A lysine at the end of a helix stands out at this site on a two-component system response regulator from Bacteroidota: all three VH loops of the starting antibody Fv converge on it.

Target: MEILVIDDKQSLSELVAQFLGQSYQVTTKENGLEALTWLQKGNLPDLIITDLEMPEMDGFVFIEKVKGSGLFSDIPIIVLSCRESSADRIKCLKLGAQDYMVKPFNPEELLIRVDKLIMQ

Starting Fv: VH: QVQLQQSGPRLVRPSQTLSLTCAISGDSVSNSSAISSWIRQSPSRGLEWLGRTYYESKWINEYAVSVKSRITVNPDTSRNQFTLQLNSVTPEDTALYYCAREVLLIDFEKEFYWGQGTLVTVSS VL: QSALTQPASVSGSPGQSITISCTGTSSDVGNLGFVTWYQQHPDKAPKVLLYYVSKRASGVSSRFSGSKSGNTASLTISGLQAEDQADYHCSSLVSSGRMVFGGGTKLTVL

Structure prediction before any mutation:
């Protein structure tokens, strides 16, 4: 089972990869463009965790493109973001994200949400 | 406009190394949104994917199982090309060899480019 | 024997619709998420028609469409024309990042 983690903050993506890596294979990317390129090279992760504020391609654009695709639209997406507003949460859910978590976060809670979506 | 130009020998003796080159114009071989591949075609085997190379923080190579012990695909950034080396060839390696390149764009679009093809005969 | 199975030949008359199948023969290729279809005229390199199962390459007529069900991908050509007479190939990426091709299908326009 493979998880794609997209966050431009290397220390955070390494922490998430280290914690989830005990149970899953984890690939990290620094922005939405690198993530889309990785998917198109023949990679189908079982779940995606994405930040919203990233260079090159932000998380809102990334979610929209993945969920609007034919091939990748069924991959569940959890948003992990510093943005706390209800408007941002609603926007991401309307774009097709399955869950939304606010930073700072508890890694055990993240694992529980990941497990729940992958087991469905 | 991206173009691929192939070069290399058309006759190779059994047990020797087949070496083909694909020169790229209009794009860099190291473009991380692009994938460079070698494909061959023969009457007996049809189309056969041999391998690919692409850059993603480092160079990644993937090869067909049927040739994995004999094949190397090498990018050359200084000459903006990529090469196929196939060791220990036999007459069964006689084929029309193509280089191909796909460029990954936003919105899950791709552009596709093919070399002109090189017919390689393996014979004594 | 190819890891992707295509019929050896298919025929149709101008104006008809025809379908060419591409079926995975093992669990390693049963994931047909990255199916690509190619058209090849005699003495020419293959030309990509569709990729990602159903997405048309630039400049490809909407008469060409693709779908997938289970371990079988299908190319459908509607409004068949004389110039559609060619060989048609499918390919798929497998989980190891390798690509496999089908054996090819010769389409004859009657």
């Amino acid at each position: 089972m493979e998880i794609l983690v997209i966050d431009d903050k290397q220390s955070l993506s390494e922490l998430v990869a280290q914690f989830l890596g005990q149970s899953y294979q984890v690939t990290t990317k620094e922005n939405g463009l690198e993530a889309l390129t990785w998917l198109q090279k023949g990679n189908l992760p079982d779940l995606i965790i994405t930040d919203l504020e990233m260079p090159e391609m932000d998380g809102f654009v990334f979610i929209e493109k993945v969920k609007g695709s034919g091939l990748f639209s069924d991959i569940p997406i959890i948003v992990l973001s510093c943005r706390e507003s209800s408007a941002d949460r609603i926007k991401c859910l309307k774009l097709g994200a399955q869950d939304y978590m606010v930073k700072p976060f508890n890694p055990e809670e993240l694992l529980i949400r990941v497990d729940k979506l992958i087991m469905q | 406009q991206v173009q691929l130009q192939q070069s290399g020998p058309r006759l190779v003796r059994p047990s020797q190394t087949l070496s083909l080159t694909c020169a790229i114009s209009g794009d860099s071989v190291s473009n991380s949104s692009a994938i460079s591949s070698w494909i061959r075609q023969s009457p007996s085997r049809g189309l056969e994917w041999l391998g690919r190379t692409y850059y993603e923080s480092k160079w990644i190579n993937e090869y067909a199982v049927s040739v994995k012990s004999r094949i190397t695909v090498n990018p050359d950034t200084s000459r903006n090309q990529f090469t196929l080396q196939l060791n220990s060839v036999t007459p069964e390696d006689t084929a029309l060899y193509y280089c191909a390149r796909e460029v990954l764009l936003i919105d899950f679009e791709k552009e596709f480019y093919w070399g002109q093809g090189t017919l390689v005969t393996v014979s004594s | 024997q190819s890891a992707l199975t295509q019929p050896a030949s298919v025929s149709g008359s101008p104006g008809q619709s025809i379908t060419i199948s591409c079926t995975g023969t093992s669990s390693d290729v049963g994931n047909l998420g990255f199916v690509t279809w190619y058209q090849q005229h005699p003495d020419k390199a293959p030309k990509v028609l569709l990729y990602y199962v159903s997405k048309r390459a630039s400049g490809v007529s909407s008469r060409f469409s693709g779908s997938k069900s289970g371990n079988t991908a299908s190319l459908t050509i509607s409004g068949l024309q004389a110039e559609d007479q060619a060989d048609y190939h499918c390919s798929s990426l497998v989980s190891s990042g390798r690509m496999v091709f089908g054996g090819g299908t010769k389409l004859t326009v009657l």

All structures and binding effects described here come from computational prediction, not laboratory testing. Numbering is sequential along each chain. Antibody residues are marked VH or VL, and unmarked residues belong to the target. Each round modifies the baseline, the best design so far.

## Round 1: VH Y55V, L105I and D107S

VH Asp107 forms a salt bridge with Lys65, while VH Tyr55 and VH Leu105 only graze Lys41 and Gln40, respectively. The variant's engagement with the target likely fades, so the starting design remains the baseline. VH Ser107 rests against Leu36 and Lys65, VH Val55 still grazes Lys41, and VH Ile105 makes no lasting contact. The lost charge pair may contribute, but no substitution is tested alone.

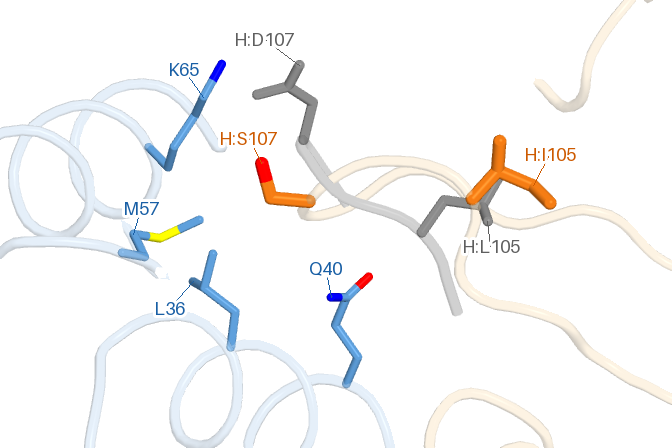
VH D107S and L105I with target Leu36, Gln40, Met57 and Lys65, showing old side chains in gray, new ones in orange and target residues in blue. In every panel, a dashed line is a polar contact in that particular model; only those that persist from model to model count as bonds in the text.

## Round 2: VH F108Y and VL G33N

VH Phe108 lies against Leu36, Gln40, Lys65, Ser69 and Phe72, and VL Gly33 brushes Leu71. Predicted binding after these substitutions is better than that of the baseline, and both are carried forward. VH Tyr108 keeps a ring in the patch, reaches Leu71 and hydrogen-bonds to the Lys65 backbone. VL Asn33 contacts Leu71 and bonds to its backbone, while VH Glu56 picks up Trp38. Either new hydrogen bond could help by securing the edge of this largely nonpolar surface.

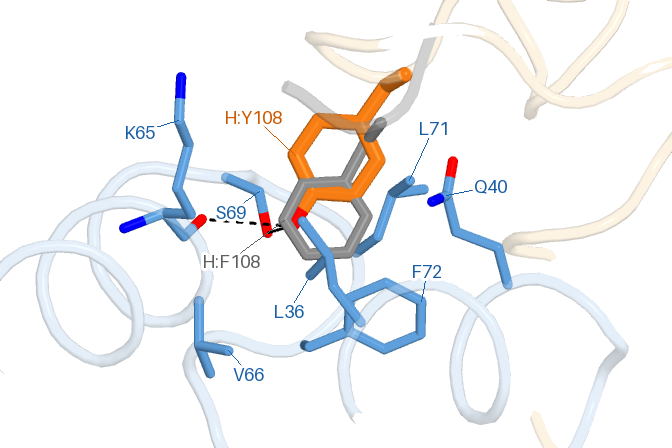
VH F108Y with target Leu36, Gln40, Lys65, Ser69, Leu71 and Phe72.

## Round 3: VH Y55E and VL F34V

VL Phe34 covers Gln40, Gly42, Leu44 and Phe72, whereas VH Tyr55 skims Lys41. The pair yields a binder expected to grip less firmly than the baseline, and is dropped. VL Val34 scarcely reaches Leu44, and the bond from VL Tyr52 to Gln40 disappears. New backbone hydrogen bonds, from VH Glu55 to Lys41 and VL Gly97 to Gly42, apparently cannot offset the missing ring.

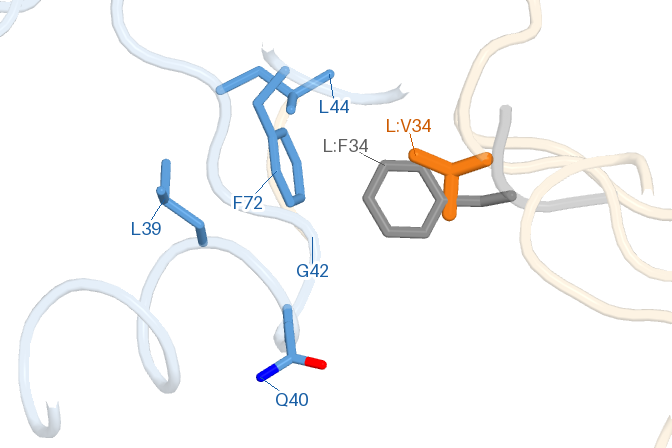
VL F34V with target Gln40, Gly42, Leu44 and Phe72.

## Round 4: VH E56F and VL F34Y

VH Glu56 forms salt bridges with Lys29 and Lys41 and touches Trp38, while VL Phe34 sits against Leu44 and its neighbours. This variant's engagement likely fades sharply, and the baseline stands. No reliable bound arrangement emerges, so contacts cannot explain the result. Removing the acid and crowding in a hydroxyl are both possible costs.

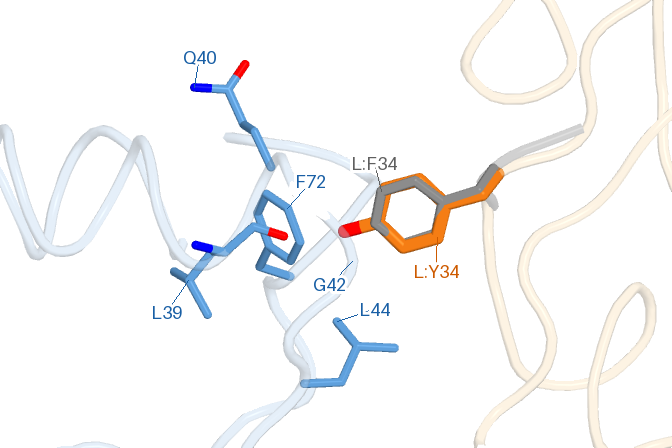
VL F34Y laid onto the earlier design's pose, with target Gln40, Gly42, Leu44 and Phe72.

## Round 5: VH E56R and Y108G

VH Glu56 pairs with Lys29 and Lys41, and VH Tyr108 fills the patch around Leu36 and Phe72. Modelled binding is far worse than that of the baseline, which is retained. The Fv cannot be placed with confidence. Arginine plausibly repels the lysines, and glycine would leave the patch uncovered.

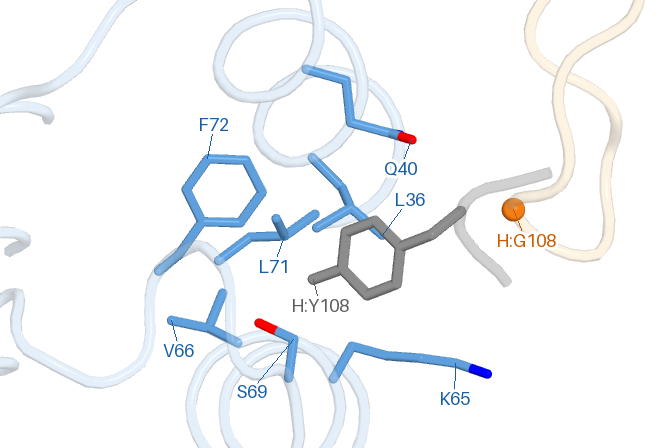
VH Y108G laid onto the earlier design's pose, with target Leu36, Gln40, Lys65 and Phe72.

## Round 6: VH R52L and VL F34W

VH Arg52 hydrogen-bonds to the Lys41 backbone, next to the surface under VL Phe34. These substitutions yield a binder predicted to grip much less firmly, and neither is kept. Its position on the target is uncertain. Leucine's side chain cannot hydrogen-bond and tryptophan may be too bulky, but their effects cannot be separated.

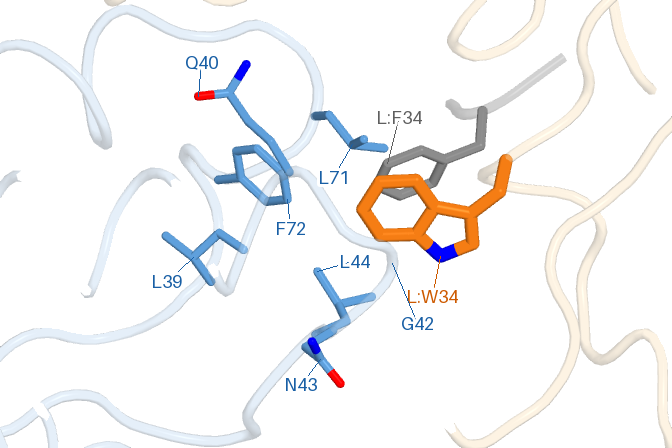
VL F34W with target Gln40, Gly42, Leu44, Leu71 and Phe72.

## Round 7: VH I106E, VH K110N and VL G97K

None of the three original residues holds a steady target contact. The variant's engagement likely intensifies, and it becomes the baseline. VH Glu106 meets Met57, VH Asn110 hydrogen-bonds to Gln40, and VL Lys97 bonds to Asn43. The VH Leu105 backbone also bonds to Gln40. Recruiting idle positions probably accounts for the gain. The salt bridge from VH Asp107 to Lys65 is lost, which suggests it is dispensable here.

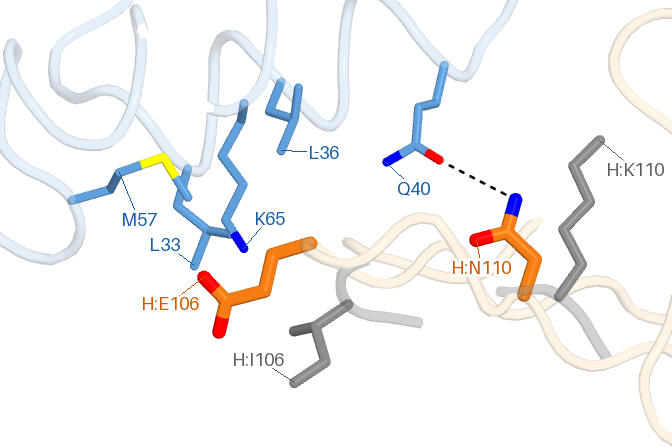
VH I106E and K110N with target Leu33, Leu36, Gln40, Met57 and Lys65.

## Round 8: VH E106D and VL F34L

VH Glu106 touches Met57, and VL Phe34 now spans Gln40, Gly42, Leu44, Leu71 and Phe72. Computed binding is worse than that of the baseline, so both substitutions are discarded. VH Asp106 keeps Met57 and adds Leu33 and a backbone hydrogen bond to Lys65, but VL Leu34 makes only glancing contacts. A branched side chain seems a poor replacement for the flat ring.

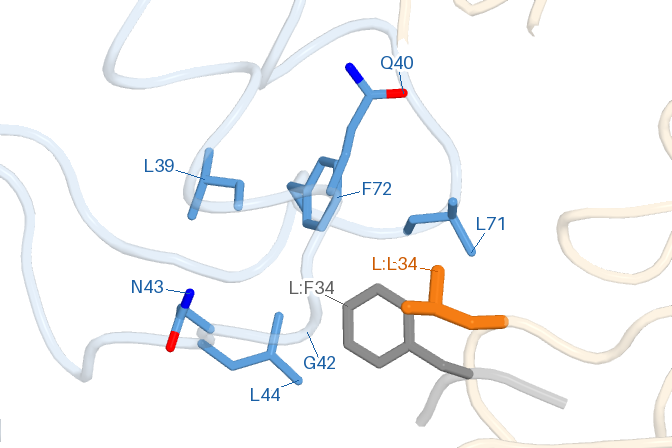
VL F34L with target Gln40, Gly42, Leu44, Leu71 and Phe72.

## Round 9: VH E56I and VL K97H

VH Glu56 bridges Lys29 and Lys41, and VL Lys97 bonds to Asn43. The resulting binder is expected to grip far less firmly, leaving the baseline unchanged. VL His97 preserves the Asn43 bond, whereas VH Ile56 merely leans on Lys41, and VH Asn110 loses its bond to Gln40. The missing negative charge is the likeliest cause.

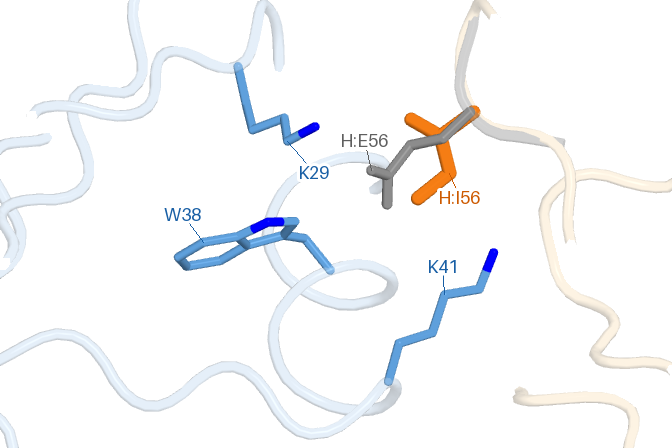
VH E56I with target Lys29, Trp38 and Lys41.

## Round 10: VH E56L and Y108F

VH Glu56 holds the same lysines, and VH Tyr108 bonds to the Lys65 backbone. Engagement likely fades markedly, and the variant is set aside. VH Leu56 contacts Trp38 instead, VH Phe108 keeps most of the packing without the bond, and Gln40 loses its bonds to VH Asn110 and VL Tyr52. Both the lost charge and the lost hydroxyl may contribute.

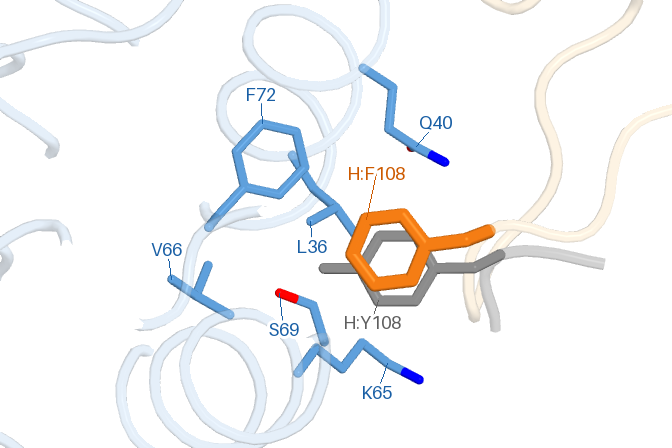
VH Y108F with target Leu36, Gln40, Lys65, Ser69 and Phe72.

## Round 11: VH N110Q and VL F34L

VH Asn110 bonds to Gln40, which VL Phe34 also touches. Predicted binding is far worse than that of the baseline, which stays. VH Gln110 disengages, and VL Leu34 only brushes Gly42 and Phe72. VH Leu105 and VH Glu106 lose their contacts, although the VH Asp107 salt bridge returns. The drop exceeds that in round 8, which shares VL F34L, hinting that the longer amide fits poorly.

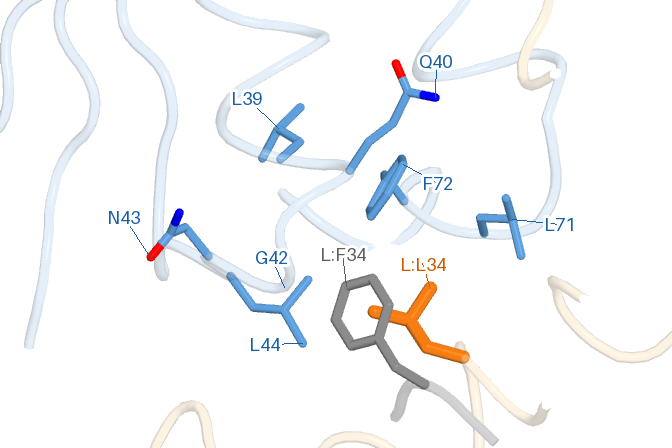
VL F34L with target Gln40, Gly42, Leu44, Leu71 and Phe72.

## Round 12: VH Y54M and E56Q

VH Tyr54 lies along Lys41, and VH Glu56 pairs with both Lys41 and Lys29. The substitutions yield a binder modelled to grip much less firmly, and are not adopted. The Fv shifts, with VH Met54 still against Lys41. VH Gln56 touches Trp38 and hydrogen-bonds to Lys41 and the Glu34 backbone. Neutral bonds appear not to replace salt bridges, though losing the ring may also matter.

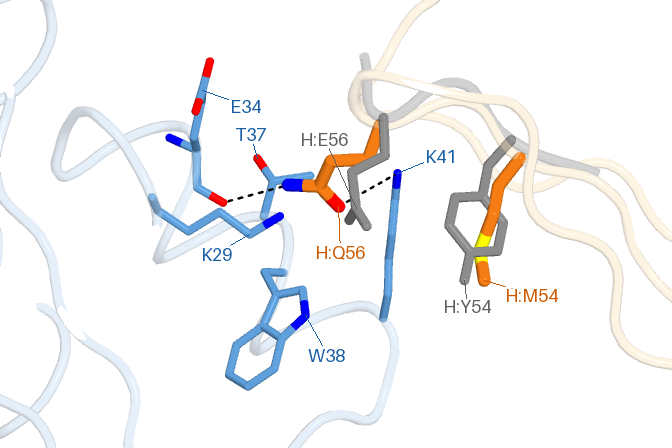
VH E56Q and Y54M with target Lys29, Glu34, Trp38 and Lys41.

## Round 13: VH E56D and VL V29I

VH Glu56 reaches Lys29 and Lys41, while VL Val29 has no stable target contact. The variant's engagement likely intensifies, and both substitutions enter the baseline. VH Asp56 retains only the Lys29 salt bridge, VL Ile29 stays off the target, and VH Tyr108 regains Leu71. These contacts do not clearly explain the gain, which could come from either substitution.

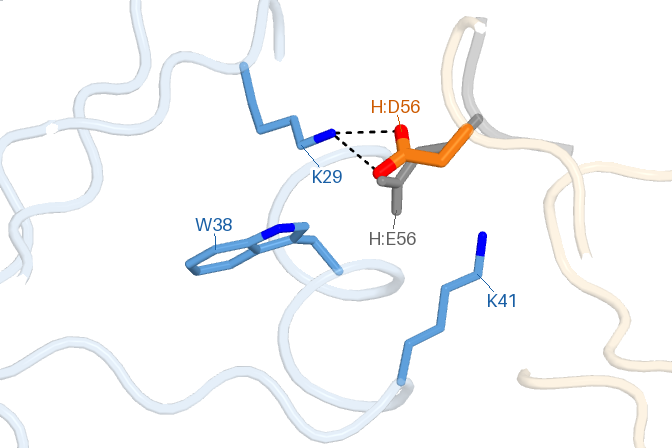
VH E56D with target Lys29, Trp38 and Lys41.

## Round 14: VH Y108L and VL Y52L

Both tyrosines touch Gln40 and Leu71, with VH Tyr108 bonding to the Lys65 backbone and VL Tyr52 to Gln40. Computed binding is far worse than that of the baseline, and the pair is rejected. VH Leu108 reaches only Leu36 and Gln40, and VL Leu52 only Leu71. The loss probably reflects leucine's shorter reach and lack of a hydroxyl.

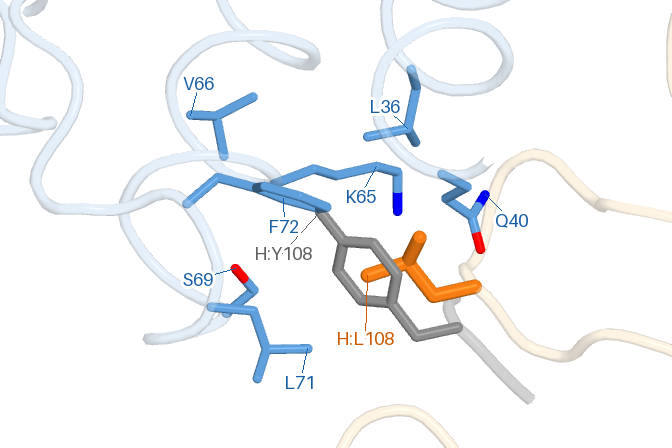
VH Y108L with target Leu36, Gln40, Lys65, Ser69, Leu71 and Phe72.

## Round 15: VL F34S and K97Y

VL Phe34 covers Gln40, Gly42, Leu44 and Phe72, while VL Lys97 touches Gly42 and bonds to Asn43. This pair yields a binder predicted to grip less firmly, so the baseline holds. Neither new residue keeps a steady contact. VL Leu93 comes to rest on Gly42, which is presumably too little to compensate.

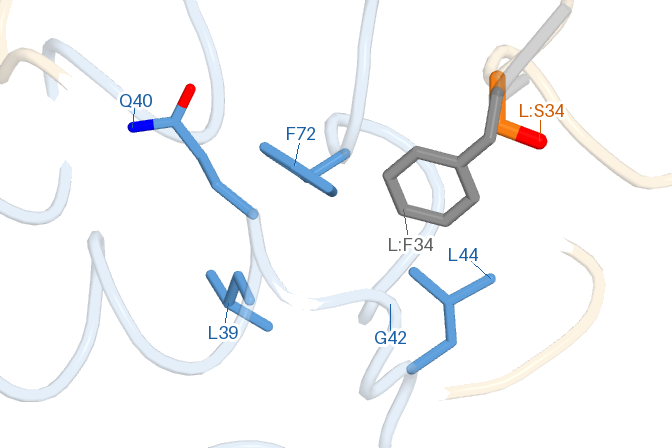
VL F34S with target Gln40, Gly42, Leu44 and Phe72.

## Final design and target preferences

The round 13 design is the best overall, with far better predicted binding than the start and a confidently modelled interface. It carries VH E56D, I106E, F108Y and K110N, and VL V29I, G33N and G97K.

Final Fv: VH: QVQLQQSGPRLVRPSQTLSLTCAISGDSVSNSSAISSWIRQSPSRGLEWLGRTYYDSKWINEYAVSVKSRITVNPDTSRNQFTLQLNSVTPEDTALYYCAREVLLEDYENEFYWGQGTLVTVSS VL: QSALTQPASVSGSPGQSITISCTGTSSDIGNLNFVTWYQQHPDKAPKVLLYYVSKRASGVSSRFSGSKSGNTASLTISGLQAEDQADYHCSSLVSSKRMVFGGGTKLTVL

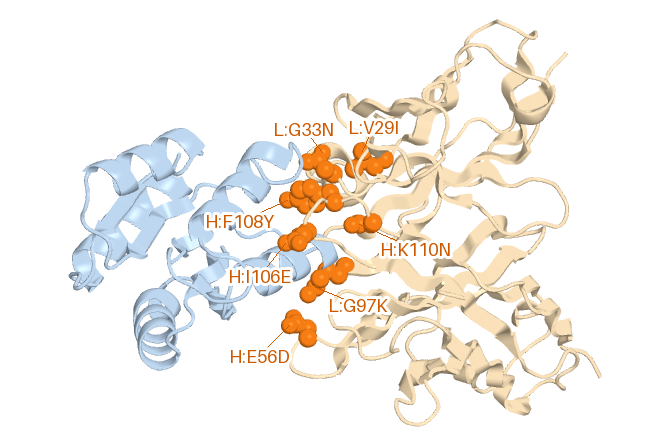
The final complex, with the target in pale blue, the binder in pale orange and side chains that differ from the start as orange spheres.

Because substitutions always come in groups, preferences at single positions are inferences. The predictions favor an acid at VH 56 facing Lys29, tyrosine at VH 108 spanning the Leu36 and Phe72 patch and bonding to the Lys65 backbone, and phenylalanine at VL 34 over Gly42 and Leu44. Around these, they favor hydrogen-bonding side chains: VH Asn110 and VL Tyr52 for Gln40, VL Asn33 for the Leu71 backbone, VL Lys97 for Asn43, and VH Arg52 for the backbone of Lys41, which the VH loops enclose. They disfavor a neutral or positive residue at VH 56, a nonaromatic residue at VH 108, and every tested replacement of VL Phe34, whether smaller or larger.